Scientist: The site on this Thoeris anti-defense 2-like domain-containing protein mixes greasy side chains with polar loops and exposed backbone. How does a binder cover the grease while compensating polar groups for the water they lose?

The target sequence is: MNFGDALAYLKDGKRVARVGWNGKGMFLFLVPGSTFKVNRAPLLGIYPEGTEINYHAHIDMKTAQDTVVPWLASQTDVLAEDWEQVV

The starting minibinder, 92 residues long, is: SRVVAMAEKMLKDLVASMYEVLVYNAKEGASLQEAKALLLQFAMHLFLTDEKFYDANGVTDKDDDKQISRIAAEEPKDLRRKVIEAWEEINS

Modelled complex:
């Protein structure tokens, strides 16, 4: 499926990955936004203590190293047509 | 302490993955402005991940808190420096 379809899956709470990622345990998922106050590192060094952050909804990636990181949509990924649902 | 060692491994692994994401995006033609925005998003992600670690492991010891806080402040500093240097080299 193309990325437009993959995005609809993400918005429906489903996980997606590119076929080329297959066998590495990688997938994307939508993270709801949250609000929190700054009270520790690393944000405390960037914002004053008590600053209220509205962290908008975004897409994270489960990596091949079993970590979770924010995903930045590349041109290659957005234009790809090998997206599939991860069940 | 054991909990500090667990936190250190988690934070180091996470920063290593973030570096790989930055390298990938640099190769895909991301701008310095996009890299700076991603670094800020990484800082938010680190903060929330560390908060979840404290909750899941019941971190209450003051010395443990101090050590984990220091690691969380220090580990991403190398990442920011490396990004700035890499982009400056590309644009020099």
């Amino acid at each position: 499926m193309n990325f437009g379809d993959a995005l609809a899956y993400l918005k429906d709470g489903k996980r997606v990955a590119r076929v080329g990622w297959n066998g590495k345990g990688m997938f994307l998922f939508l993270v709801p936004g949250s609000t929190f106050k700054v009270n520790r590192a690393p944000l405390l060094g960037i914002y004053p203590e008590g600053t209220e952050i509205n962290y908008h909804a975004h897409i994270d990636m489960k990596t091949a190293q079993d970590t979770v990181v924010p995903w930045l949509a590349s041109q290659t990924d957005v234009l790809a047509e090998d997206w599939e649902q991860v069940v | 302490s054991r909990v500090v060692a667990m936190a250190e491994k988690m934070l180091k692994d996470l920063v290593a993955s973030m570096y790989e994401v930055l390298v990938y995006n640099a190769k895909e033609g991301a701008s310095l402005q996009e890299a700076k925005a991603l670094l800020l998003q990484f800082a938010m992600h680190l903060f929330l991940t560390d908060e979840k670690f404290y909750d899941a492991n019941g971190v209450t010891d003051k010395d443990d808190d101090k050590q984990i806080s220091r690691i969380a402040a220090e580990e991403p500093k190398d990442l920011r420096r490396k990004v700035i240097e890499a982009w400056e080299e590309i644009n020099s």

Colleague: It meets the site with three helices, helix 2 supplying most of the contact. All the structures and binding changes we discuss are computed predictions, not observations. Each variant is built on, and compared with, the best design so far, the incumbent. Residues are the binder's unless we assign them to the target.

Scientist: Will the target be bound less tightly after E28R and A72D?

Colleague: Yes, far less tightly, the prediction says. Glu28 in helix 1 lies against target Ser74 and hydrogen-bonds to target Thr76, while Ala72 in helix 3 meets target Ala41. Reversing one charge and adding another may spoil both patches, but the variant cannot be placed reliably.

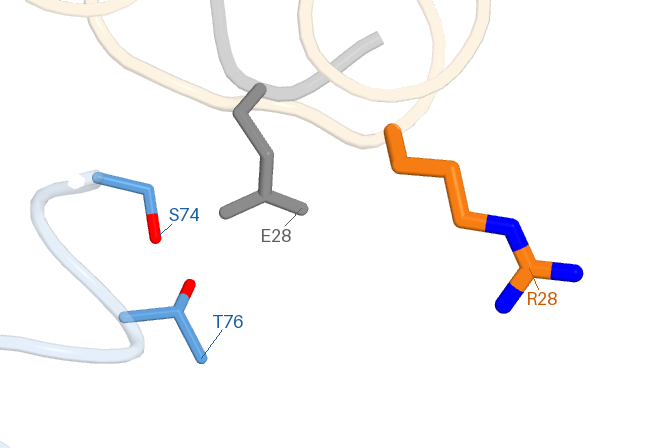
E28R is overlaid on the incumbent's pose, with the old side chain gray, the new one orange, and target Ser74 and Thr76 blue. Dashes in these pictures mark polar contacts in a single prediction; the text counts only contacts that most of the models share.

Scientist: Do V21F and F47D weaken or strengthen binding?

Colleague: They greatly weaken predicted binding. Val21 in helix 1 grazes target Val69 and Pro70; Phe47 in helix 2 nestles among target Phe36, Val38, Arg40 and Leu43. No dependable structure emerges, though burying aspartate's charge there could be costly.

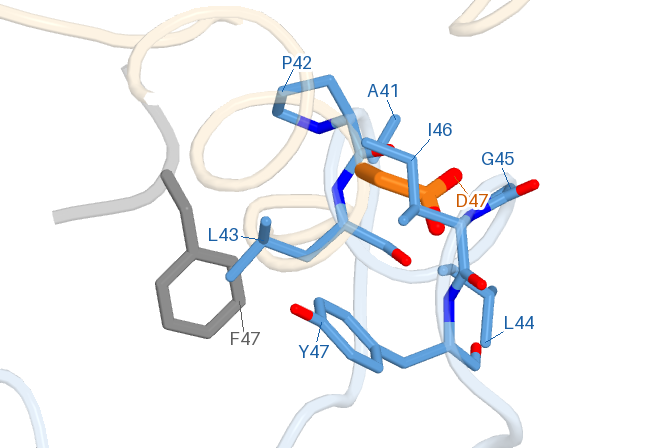
F47D is overlaid on the incumbent's pose near target Ala41, Pro42 and Leu43.

Scientist: How do E28D and F47Y change affinity?

Colleague: They probably lower it sharply. Aspartate shortens the reach toward target Thr76, and tyrosine adds a hydroxyl that needs room and a partner. With the new geometry uncertain, either could be responsible.

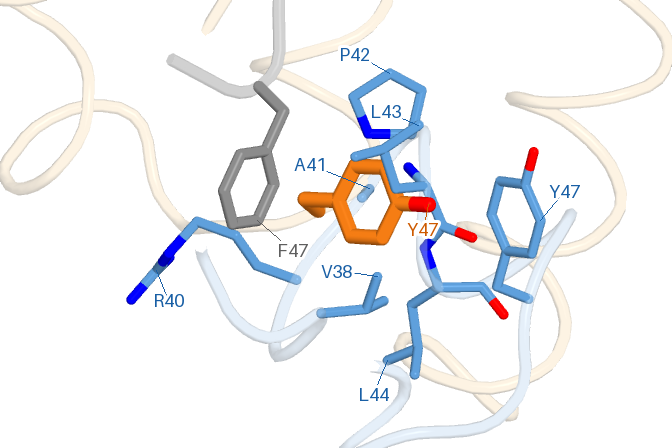
F47Y is overlaid on the incumbent's pose near target Val38, Arg40 and Leu43.

Scientist: With L14W and Q41Y, is binding tightened or loosened?

Colleague: Much loosened, by the look of the prediction. Leu14 in helix 1 skims the target strand from Thr67 to Val69, and Gln41 in helix 2 hydrogen-bonds to target Tyr55. Bulky rings may not fit, although there is no trustworthy pose to check.

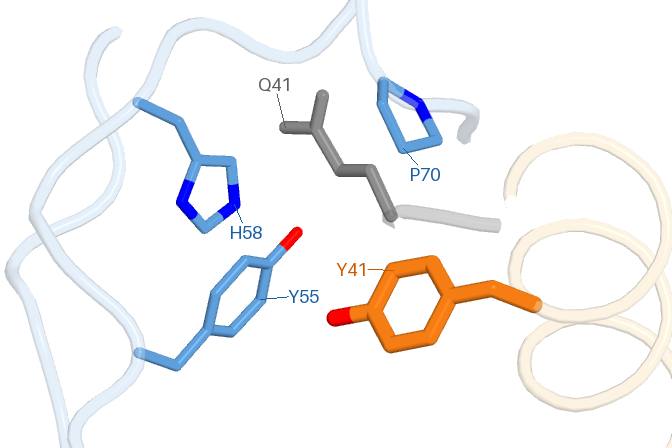
Q41Y is overlaid on the incumbent's pose beside target Tyr55, His58 and Pro70.

Scientist: Would L14H and A35I make the binder better?

Colleague: Probably, yes: predicted binding improves, and this variant becomes the incumbent. His14 rests against target Thr67, which leucine only brushed. Position 35 in helix 2 has no consistent target contact before or after, so any contribution is presumably indirect. Neither replacement can be credited alone.

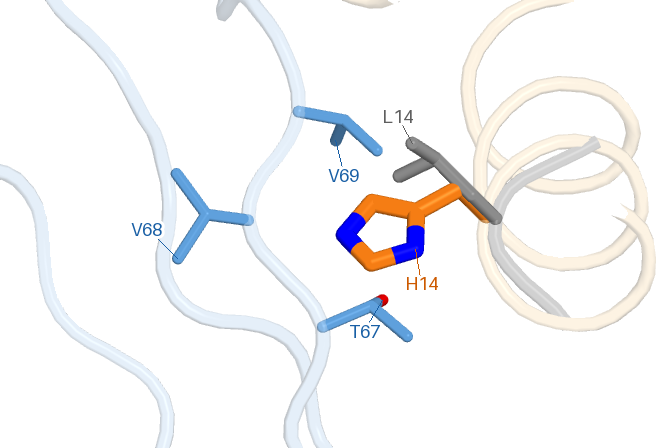
L14H is shown beside target Thr67, Val68 and Val69.

Scientist: Will the target be bound less tightly after D50E and S69K?

Colleague: Yes, far less tightly in the model. Glu50 in helix 2 leans on target Arg40, which aspartate hardly reached. In helix 3, Lys69 loses serine's faint touch on target Ala41, and Ala72 also parts from that residue. These small shifts don't explain so large a drop.

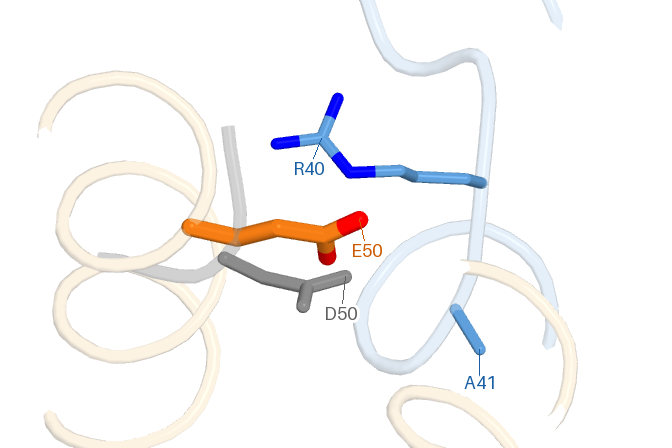
D50E is shown with target Arg40 and Ala41.

Scientist: Do F47A and D50V weaken or strengthen binding?

Colleague: They are predicted to weaken it greatly. Ala47 retains target Leu43 but gives up the ring's contacts with target Phe36 and Arg40, probably leaving a hollow. Val50 stays peripheral. Glu51 gains a salt bridge to target Arg40, while Gln41 loses its hydrogen bond to target Tyr55.

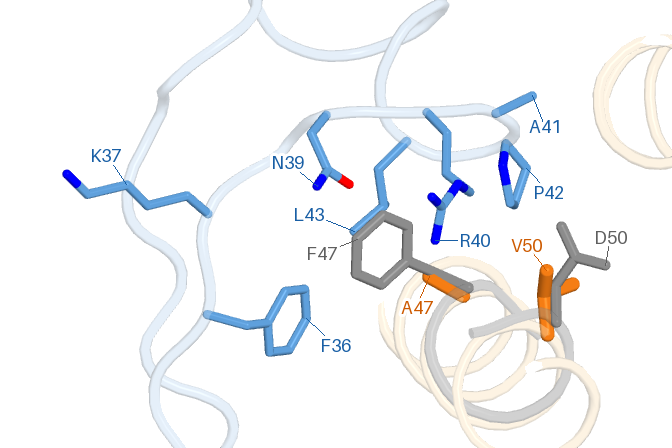
F47A and D50V are shown with target Phe36, Arg40 and Leu43.

Scientist: How do M18R and H45F change affinity?

Colleague: Expect it to fall steeply. Met18 in helix 1 and His45 in helix 2 both cover target Val69 and Pro70, and His45 hydrogen-bonds to the backbone of target Val68. The variant's placement is unresolved, but arginine brings charge to a nonpolar patch, and phenylalanine cannot make that bond.

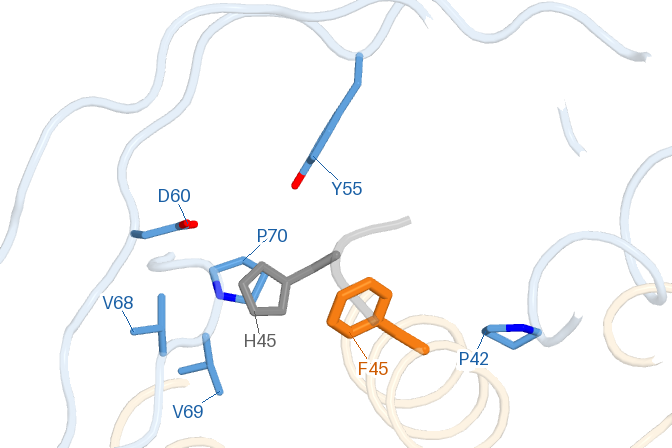
H45F is overlaid on the incumbent's pose beside target Val68, Val69 and Pro70.

Scientist: With F47L and A72V, is binding tightened or loosened?

Colleague: Greatly loosened, as modelled. Leucine may fill the space by target Phe36, Arg40 and Leu43 less well than a flat ring, or valine may crowd target Ala41. Without a reliable complex, both are guesses.

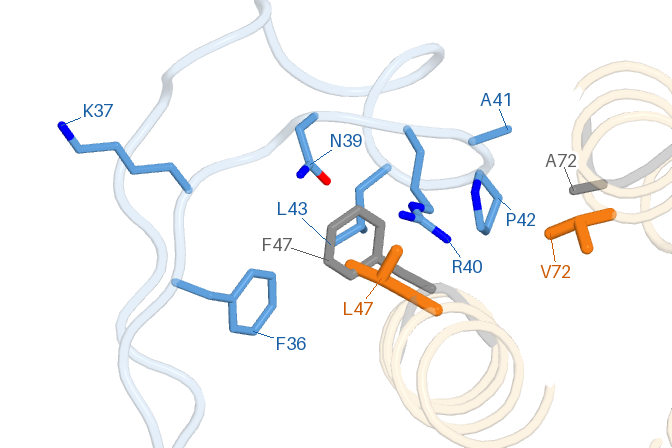
F47L and A72V are shown with target Phe36, Arg40, Ala41 and Leu43.

Scientist: Would S17L and Y54V make the binder better?

Colleague: Probably not; it is predicted to be far worse. Ser17 in helix 1 hydrogen-bonds to target Thr67, and Tyr54 in helix 2 lies against target Arg40. Removing the serine hydroxyl and the tyrosine ring plausibly costs both interactions, though the new arrangement is uncertain.

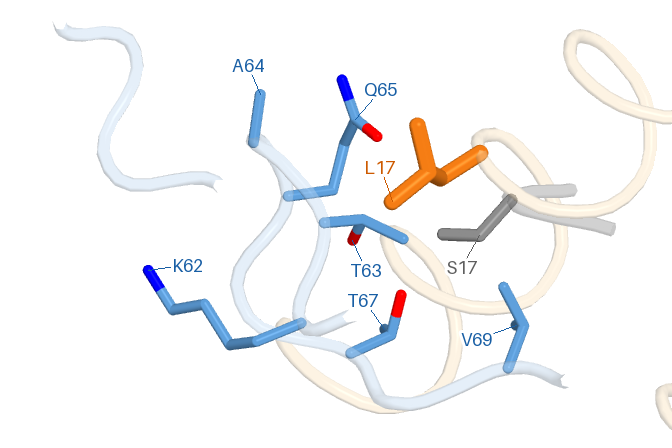
S17L is overlaid on the incumbent's pose near target Thr63, Gln65 and Thr67.

Scientist: Will the target be bound less tightly after V21L and P76Y?

Colleague: No, far more tightly by prediction, so both are carried forward. Leu21 reaches target Trp71, whereas valine only grazed the neighbouring strand. Tyr76 in helix 3 keeps proline's contact with target Pro42 and adds target Ile46. Both larger side chains seem to cover more nonpolar surface. Hydrogen bonds also appear from Tyr24 to target Asp77 and from Ser69 to the backbone of target Ala41, so the gain may have several sources.

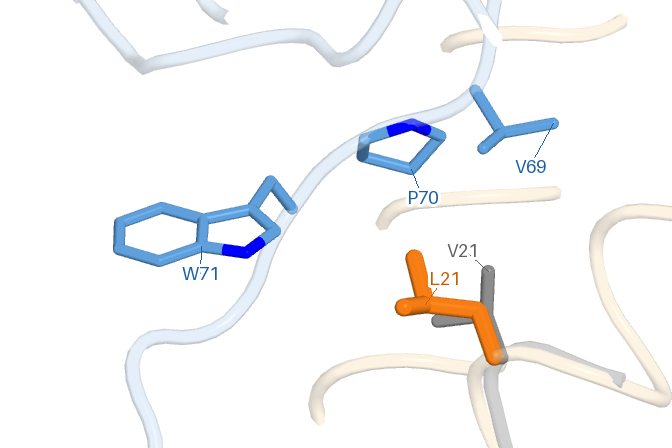
V21L is shown with target Val69, Pro70 and Trp71.

Scientist: Do N25M and D65E weaken or strengthen binding?

Colleague: They weaken modelled binding. Met25 in helix 1 meets target Leu72 as asparagine did, and Glu65 in helix 3 loses a marginal contact with target Arg40. Despite gains elsewhere, Leu21 leaves target Trp71 and Tyr24 loses its bond to target Asp77, suggesting that helix 1 sits less comfortably.

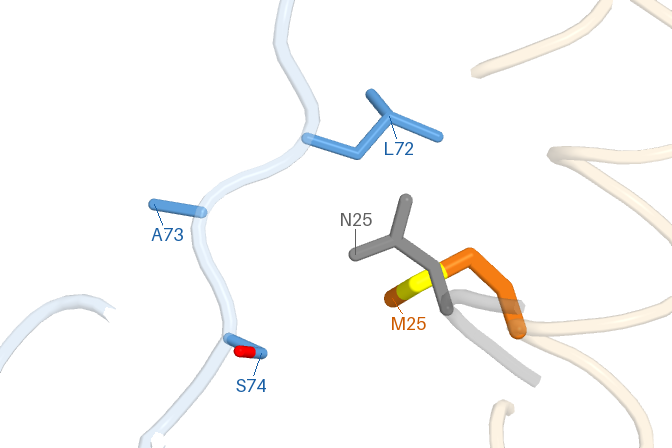
N25M is shown beside target Leu72, Ala73 and Ser74.

Scientist: How do H14L and F47Q change affinity?

Colleague: They probably raise it, and on that prediction this variant becomes the incumbent. Gln47 keeps the ring's contacts, adds target Val38, and hydrogen-bonds to the backbone of target Lys37, Asn39 and Arg40, plus that asparagine's side chain. Its amide both donates and accepts hydrogen bonds, which seems to suit this stretch. The restored Leu14 touches target Thr67 as histidine did. The contacts point to Gln47, but the pairing prevents proof.

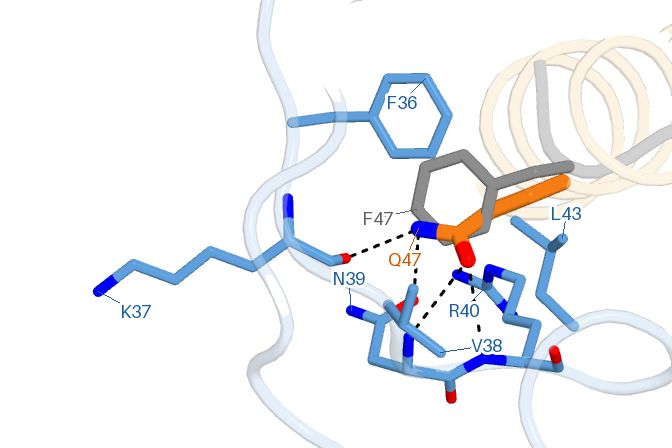
F47Q is shown with target Phe36, Lys37, Val38, Asn39, Arg40 and Leu43.

Scientist: With E28D and Q47I, is binding tightened or loosened?

Colleague: Loosened, going by the prediction. Ile47 still meets target Phe36, Arg40 and Leu43, but glutamine's hydrogen bonds vanish. Asp28 actually gains hydrogen bonds around target Ser74 to Thr76, so the missing amide is the likelier cause.

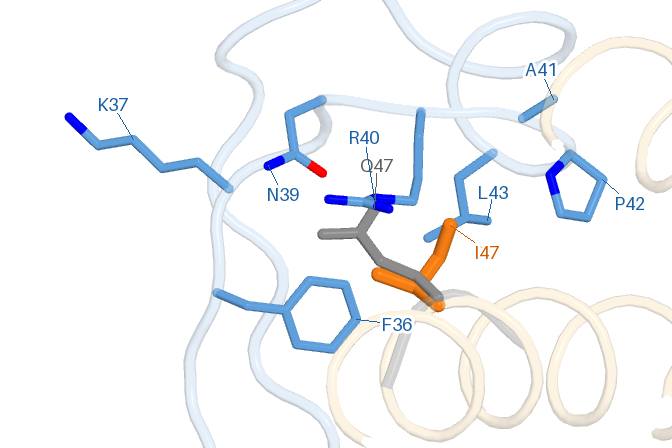
Q47I is shown with target Phe36, Asn39, Arg40 and Leu43.

Scientist: Would E28Q and H45F make the binder better?

Colleague: Probably not; computed binding is far worse. Gln28 preserves glutamate's contacts. Phe45 covers the same target strand as histidine but lacks the bond to target Val68, perhaps burying a backbone group without a partner. Tyr24 and Gln41 also lose their bonds to target Ser74 and Tyr55, respectively.

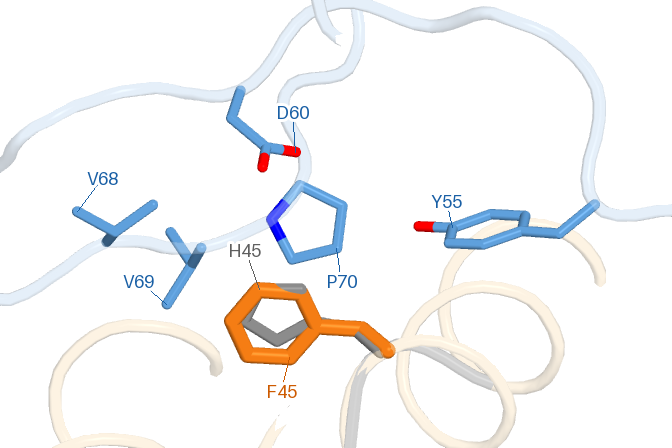
H45F is shown with target Tyr55, Val68, Val69 and Pro70.

Scientist: Will the target be bound less tightly after E28L and L46V?

Colleague: Yes, weaker binding is expected. Leu28 cannot hydrogen-bond to target Thr76 and scarcely reaches it, while Tyr24 loses its bonds to target Ser74 and Asp77. Val46 in helix 2 retains leucine's contact with target Pro42, so I suspect the disturbed polar patch.

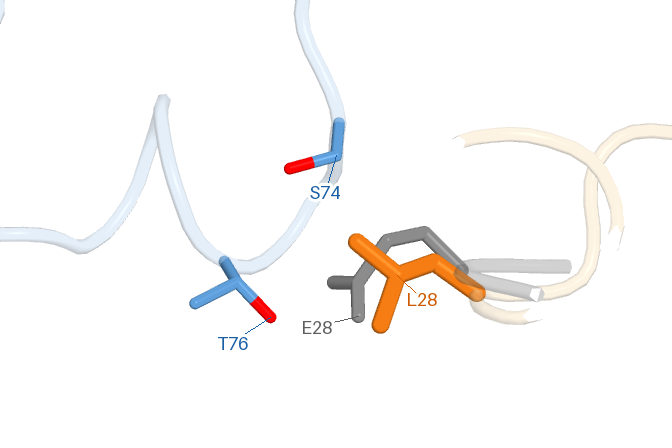
E28L is shown beside target Ser74 and Thr76.

Scientist: Do L48P and Y76F weaken or strengthen binding?

Colleague: They weaken it in the prediction. Pro48 keeps target Phe36 but loses target Tyr55, and proline, lacking a backbone amide hydrogen, may distort helix 2. Phe76 keeps target Pro42 but loses target Ile46. Gln41's bond to target Tyr55 also disappears. Either replacement could contribute.

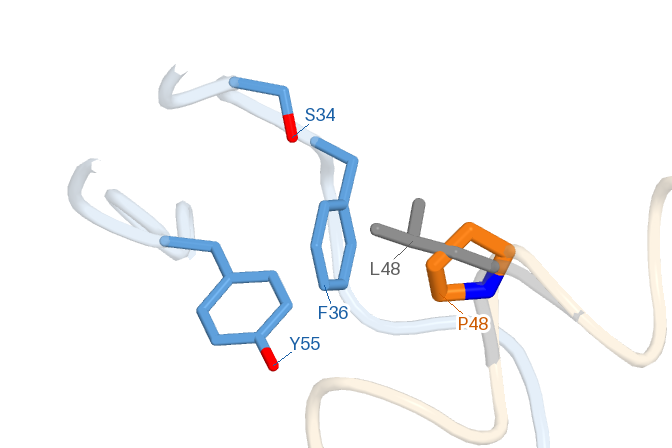
L48P is shown with target Ser34, Phe36 and Tyr55.

Scientist: Which design ranks highest overall?

Colleague: The one carrying V21L, A35I, F47Q and P76Y, with position 14 back at leucine. Its predicted binding is far better than the start's, and its interface is modelled with confidence.

Its sequence is: SRVVAMAEKMLKDLVASMYELLVYNAKEGASLQEIKALLLQFAMHLQLTDEKFYDANGVTDKDDDKQISRIAAEEYKDLRRKVIEAWEEINS

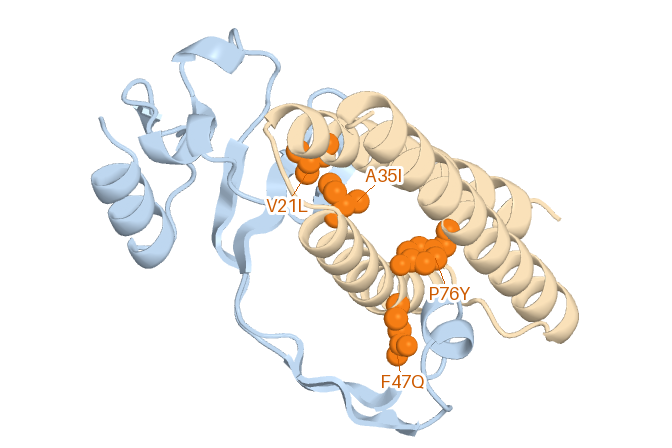
The whole final complex shows the target in pale blue and the binder in pale orange, with side chains that differ from the start as orange spheres.

Scientist: So what does this target want from a binder?

Colleague: The predictions favor broad nonpolar coverage with well-placed hydrogen bonds. On helix 2, Leu40, Met44, Leu46 and Leu48 cover the patch around target Phe36, Pro42, Leu43, Ile46 and Tyr55, while Met18, Leu38 and Phe42 surround target Pro70. Leu21 and Tyr76, favored as a pair, extend the coverage at target Trp71 and Ile46.

Where target backbone is available, they favor polar side chains: glutamine at 47 for target Lys37 to Arg40, and histidine at 45 for target Val68. Ser17, Tyr24, Glu28 and Gln41 supply partners for the target's hydroxyl groups.

They disfavor variants with phenylalanine at 45, proline at 48, arginine at 18 or 28, leucine at 17 or 28, or alanine, aspartate, tyrosine, leucine or isoleucine at 47. Each of those comes paired with another replacement, so treat them as cautions. Above all, the predictions suggest that a spot that looks greasy can still be best filled by a side chain that also bonds to the backbone lining it.